Researcher: The target is a bacterial signal transduction histidine kinase dimerisation/phosphoacceptor domain-containing protein.

Its sequence: MEVPAMPEDSPETLAHKLARWREARNLILSRFNHDVRAPLTAIVGFAELLGDEELTPEQRVYVQRILEATDKIVAILDEVQKVLHEVEQD

The starting nanobody, numbered sequentially along the chain: QVQLQESGGGLVQAGGSLRLSCAASGRTSSLYAMGWFRQAPGKEREFVAAVRRLSGRTYYADSVKGRFTISRDNAKNTVFLQMNSLKPEDTAVYYCAGATRYGRAPSPGDYDYWGKGTQVTVSS

Modeller: All structures and binding changes here are computed predictions, not laboratory measurements.

Researcher: Is p.Arg101Met, in the binder's CDR3, an upgrade on the starting design?

Modeller: No, a predicted downgrade. Arg101 only grazes target Gln64, yet with methionine the binder has no reliable placement. So faint a contact doesn't explain the loss. The starting design remains the reference.

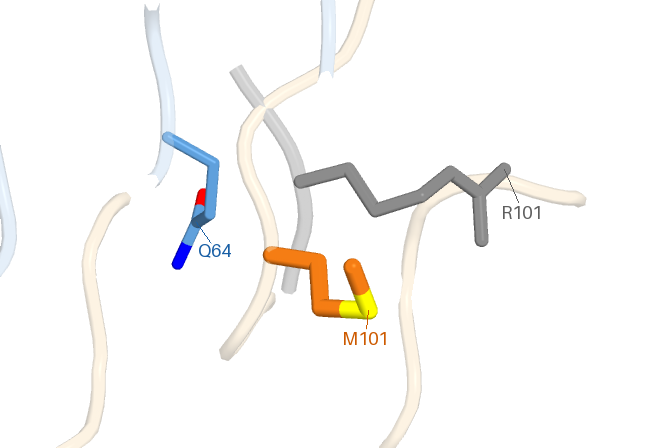
The p.Arg101Met site beside target Gln64, with the old side chain gray, the new one orange and the target blue. Here and below, any dashes link polar atoms that lie close in one sampled model; the description keeps to bonds found in a majority of the models.

Researcher: Rate p.Arg52Val, in CDR2, as positive, negative or null for predicted affinity.

Modeller: Negative, most likely. Binder Arg52 rests against target Glu48 and forms a salt bridge with target Asp52. The valine candidate finds no convincing pose, plausibly because a short, neutral side chain cannot replace that charge pair.

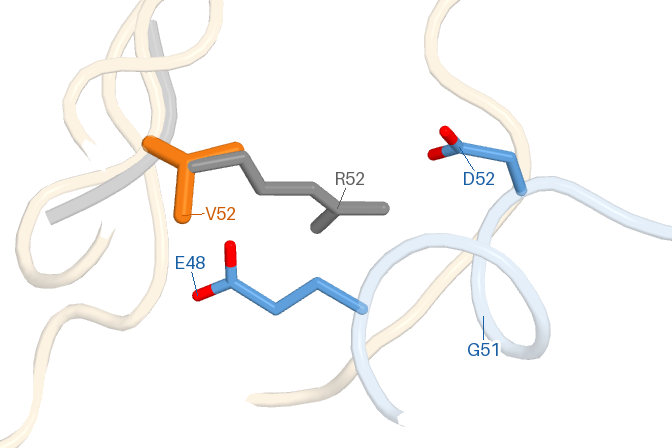
The p.Arg52Val candidate laid onto the earlier pose, with target Glu48, Gly51 and Asp52.

Researcher: True or false: p.Tyr102Ile, in CDR3, is predicted to bind less tightly than the reference.

Modeller: False; it is predicted to bind more tightly and becomes the reference. Like tyrosine, isoleucine contacts target Glu48, Val63, Gln64 and Leu67, and its backbone hydrogen-bonds to Gln64. Elsewhere, binder Tyr32 gains a hydrogen bond to target Asp71, while binder Thr100 loses its backbone bond to Gln64. A compact aliphatic group may fit this partly hydrophobic patch better than a ring.

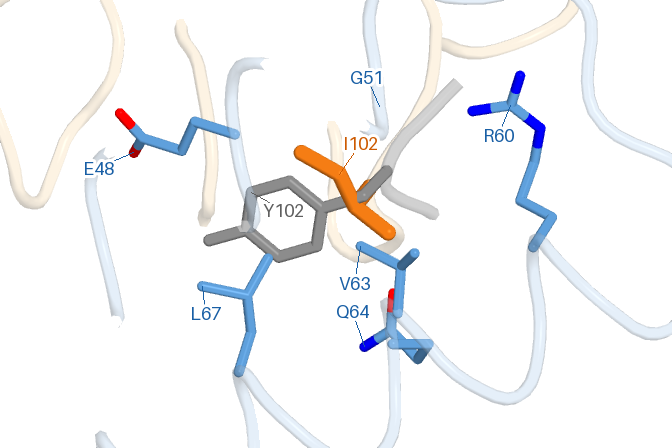
The p.Tyr102Ile site among target Glu48, Val63, Gln64 and Leu67.

Researcher: True or false: adding p.Leu54Arg, in CDR2, would outperform that reference.

Modeller: True, by a wide predicted margin, so it is carried forward. Leucine touches target Val44; arginine keeps that contact, reaches target Leu67 and forms a salt bridge with Asp71. Binder Tyr32 trades its Asp71 bond for contact with target Glu48, which binder Ile102 gives up. The gain probably comes from pairing a long, positive side chain with an acidic surface.

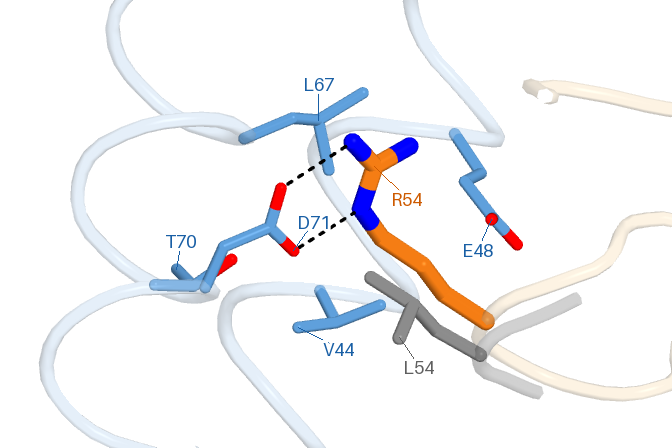
The p.Leu54Arg site with target Val44, Leu67 and Asp71.

Researcher: Is p.Arg57Leu, also in CDR2, an upgrade?

Modeller: No, a large predicted downgrade. Arg57 lies against target Leu49, which might seem to invite a hydrophobic replacement, but the candidate has no dependable pose. Arginine's reach or charge may matter on this acidic face.

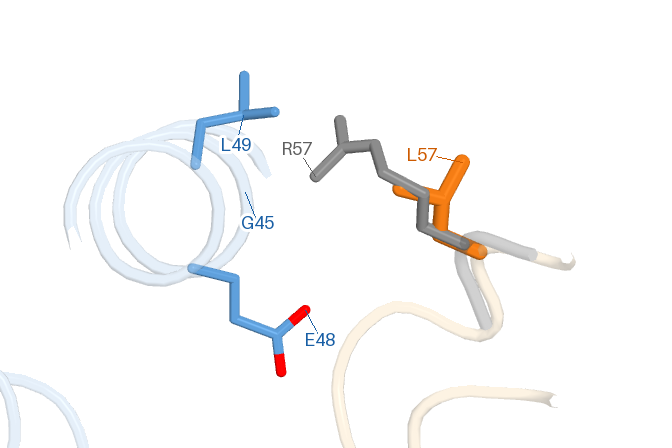
The p.Arg57Leu site near target Gly45, Glu48 and Leu49.

Researcher: Rate p.Arg101Phe, in CDR3, for predicted affinity: positive, negative or null?

Modeller: Strongly negative, most likely. Arginine again just brushes target Gln64, and phenylalanine, like methionine, leaves the placement uncertain. Arg101 may contribute through overall charge or loop shape, though its contacts establish neither.

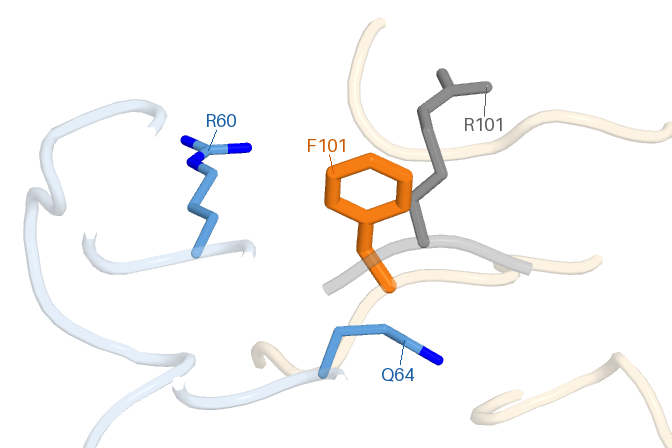
The p.Arg101Phe candidate laid onto the earlier pose, with target Arg60 and Gln64.

Researcher: True or false: p.Arg57Val is expected to bind less tightly than the reference.

Modeller: True, far less tightly in the prediction. Where arginine meets target Leu49, valine yields no trustworthy arrangement. Leucine and valine both fare badly, suggesting that hydrophobicity alone is not enough here.

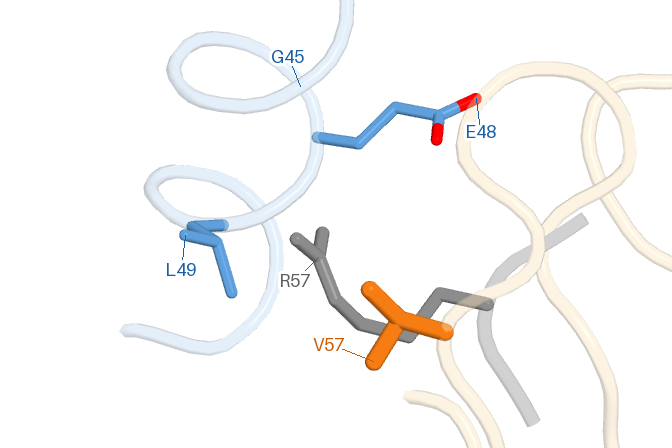
The p.Arg57Val site near target Gly45, Glu48 and Leu49.

Researcher: True or false: p.Ile102Val would outperform the reference.

Modeller: False, the two are predicted to tie, and Ile102 stays. Valine keeps contact with target Val63 and Gln64 but loses Gly51 and Leu67, and its backbone hydrogen bond moves from target Arg60 to Gln64. The smaller branched side chain apparently covers enough of the patch.

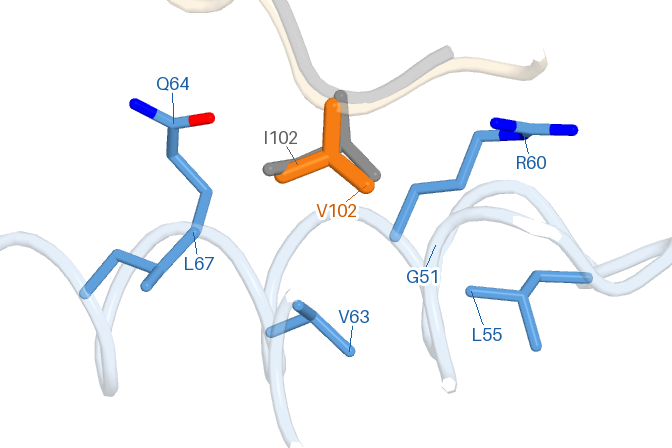
The p.Ile102Val site among target Gly51, Arg60, Val63, Gln64 and Leu67.

Researcher: Is p.Arg54Tyr an upgrade?

Modeller: No, a steep predicted downgrade. Tyrosine still touches target Val44 and adds packing and a backbone hydrogen bond to target Glu48, but loses Leu67 and the Asp71 salt bridge. Other contacts shift too: binder Tyr32 bonds to target Leu67 and Asp71, and binder Arg57 pairs with target Asp52. These additions don't compensate, which suggests that the charge at binder position 54 matters.

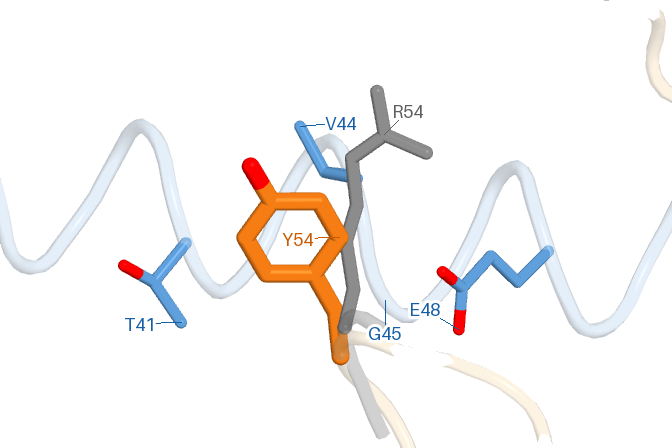
The p.Arg54Tyr site with the old binder laid onto the new pose, near target Thr41, Val44, Gly45 and Glu48.

Researcher: Rate p.Tyr32Leu, in CDR1, as positive, negative or null for predicted affinity.

Modeller: Very negative, most likely. Tyr32 sits against target Glu48 and Leu67, whereas leucine merely skims Gln64. The broad ring probably spans a gap that leucine cannot fill.

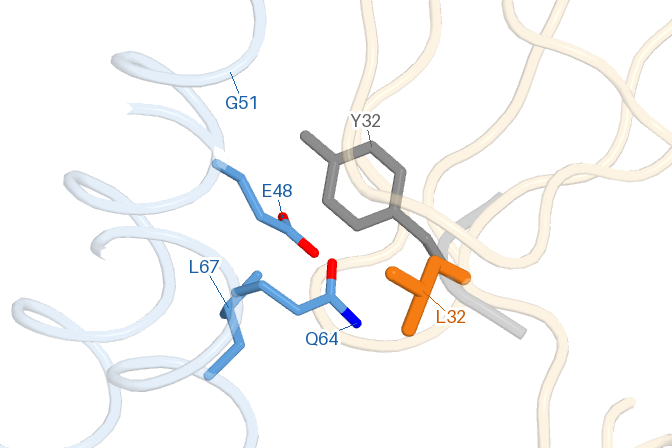
The p.Tyr32Leu site with target Glu48, Gln64 and Leu67.

Researcher: True or false: p.Arg52Pro is predicted to bind less tightly than the reference.

Modeller: True, predicted binding is much weaker. Arginine's contact with target Glu48 and salt bridge to target Asp52 give way to an unresolved pose. Proline removes the charge, as valine does, and may also distort CDR2.

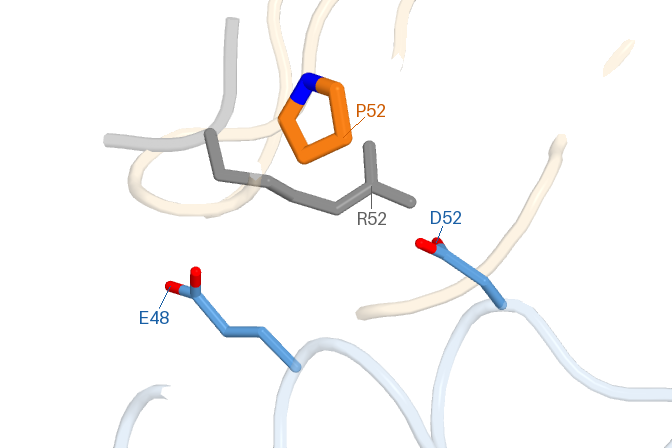
The p.Arg52Pro site beside target Glu48 and Asp52.

Researcher: True or false: p.Arg52Lys with p.Arg53Leu, both in CDR2, would outperform the reference.

Modeller: True, the pair is predicted to outperform it and becomes the reference. Lysine preserves the packing against target Glu48 and the bridge to target Asp52, adding a hydrogen bond to Glu48's backbone. Binder Arg53 has no stable contact, and leucine only grazes Glu48. Binder Tyr32 shifts from Glu48 to target Asp71, binder Ile102 regains Glu48, and binder Arg54 loses target Leu67. Neither substitution can take the credit alone.

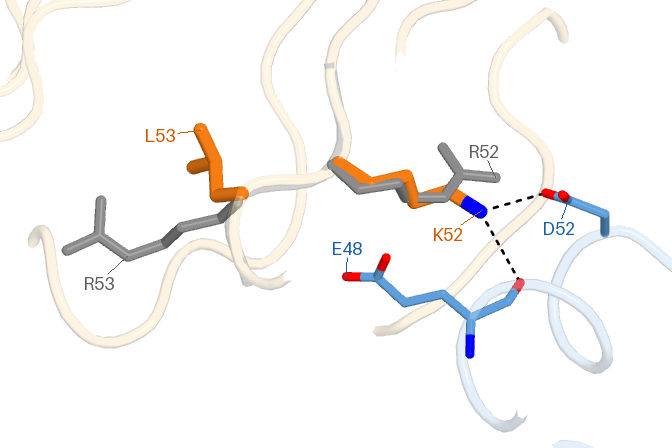
The p.Arg52Lys and p.Arg53Leu sites with target Glu48 and Asp52.

Researcher: Is p.Leu53Ile with p.Ser55Ile, in the same loop, an upgrade?

Modeller: No, a predicted downgrade. Binder residue 53 hardly meets target Glu48 either way. Ser55 hydrogen-bonds to Glu48, while Ile55 instead presses against target Val44, Gly45 and Glu48. Losing a hydroxyl beside a carboxylate may cost more than the packing returns, but the two substitutions aren't separated.

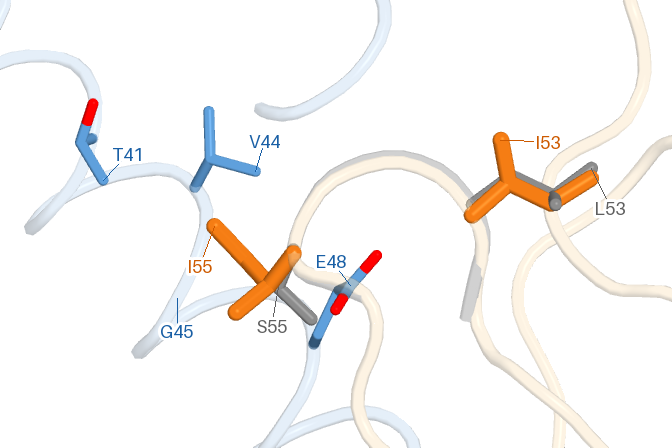
The p.Leu53Ile and p.Ser55Ile sites near target Val44, Gly45 and Glu48.

Researcher: Rate p.Thr100Ser, in CDR3, as positive, negative or null for predicted affinity.

Modeller: Null, most likely, so threonine stays. Both residues make only glancing contact with target Gln64, and the methyl group seems dispensable.

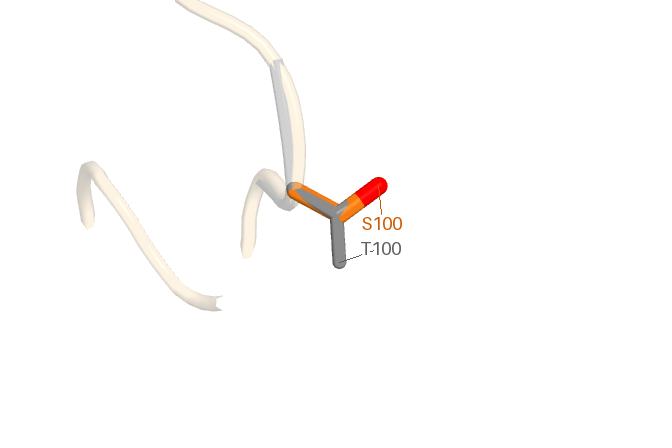
The p.Thr100Ser site, with no target residue close enough to draw.

Researcher: True or false: p.Lys52Arg in CDR2 with p.Arg104Gln in CDR3 is expected to bind less tightly than the reference.

Modeller: False; predicted binding is roughly equal, and the reference stands. Arg52 makes the same contacts as lysine. Gln104 loses arginine's salt bridge to target Glu54, but still touches target Asp52, bonds to its backbone and reaches Glu53. Those new contacts may offset the lost bridge.

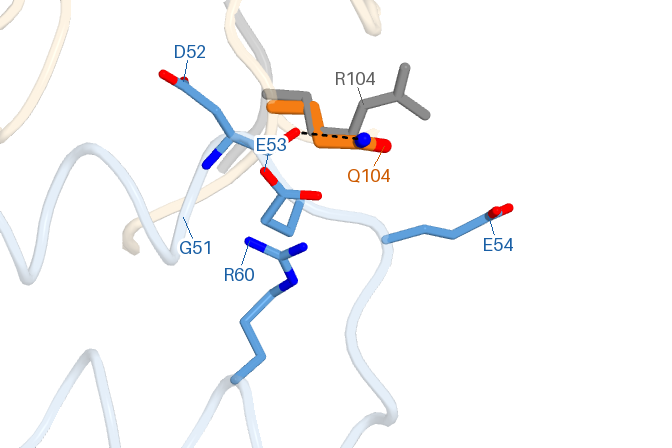
The p.Arg104Gln site with target Asp52, Glu53 and Glu54.

Researcher: True or false: p.Tyr32Glu would outperform the reference.

Modeller: False, it is predicted to underperform. Tyr32 lies against target Leu67 and Asp71 and hydrogen-bonds to the latter. Glutamate bonds to target Gln64 instead, and binder Arg54 regains Leu67, but the new negative charge sits close to target Glu48. Repulsion probably compounds the loss of the ring.

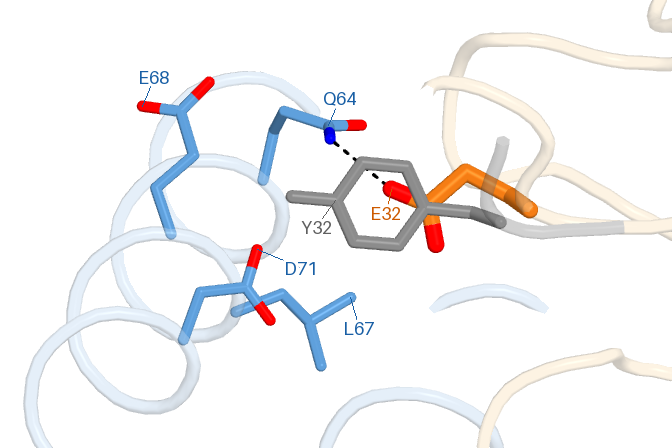
The p.Tyr32Glu site with target Gln64, Leu67, Glu68 and Asp71.

Researcher: Which design is best overall?

Modeller: The one carrying p.Arg52Lys, p.Arg53Leu, p.Leu54Arg and p.Tyr102Ile. It is predicted to bind far better than the start, with moderate confidence in its modelled interface.

Its sequence: QVQLQESGGGLVQAGGSLRLSCAASGRTSSLYAMGWFRQAPGKEREFVAAVKLRSGRTYYADSVKGRFTISRDNAKNTVFLQMNSLKPEDTAVYYCAGATRIGRAPSPGDYDYWGKGTQVTVSS

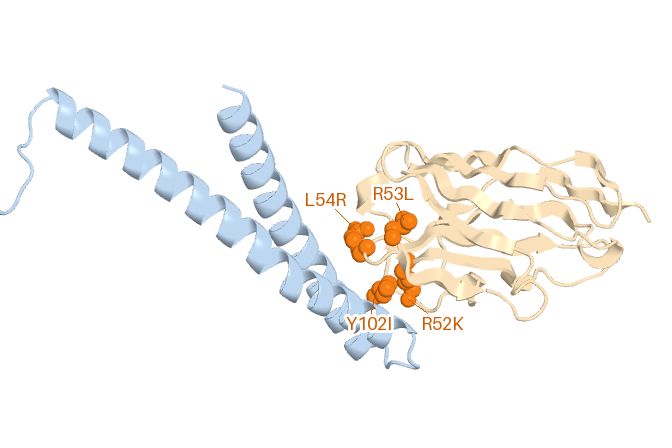
The whole final complex, target pale blue and binder pale orange, with side chains that differ from the start as orange spheres.

Researcher: What does this target want from a binder?

Modeller: The predictions favor positive side chains against its acidic, mostly helical face. In the binder's CDR2, that means Arg54 pairing with target Asp71, lysine or arginine at position 52 pairing with target Asp52, and Arg57 lying along target Leu49. Binder Ser55 and Tyr59 add hydrogen bonds to target Glu48 and Asp52 respectively, though neither is varied alone.

For packing, they favor binder Tyr32 against target Leu67 and Asp71, and isoleucine or valine at binder position 102 against target Val63 and Gln64. Binder position 100 tolerates serine, and 104 accepts glutamine, at least alongside Arg52.

They disfavor hydrophobic replacements for the binder's positive residues at 52, 54, 57 and even the lightly contacting 101, as well as leucine or glutamate in place of Tyr32.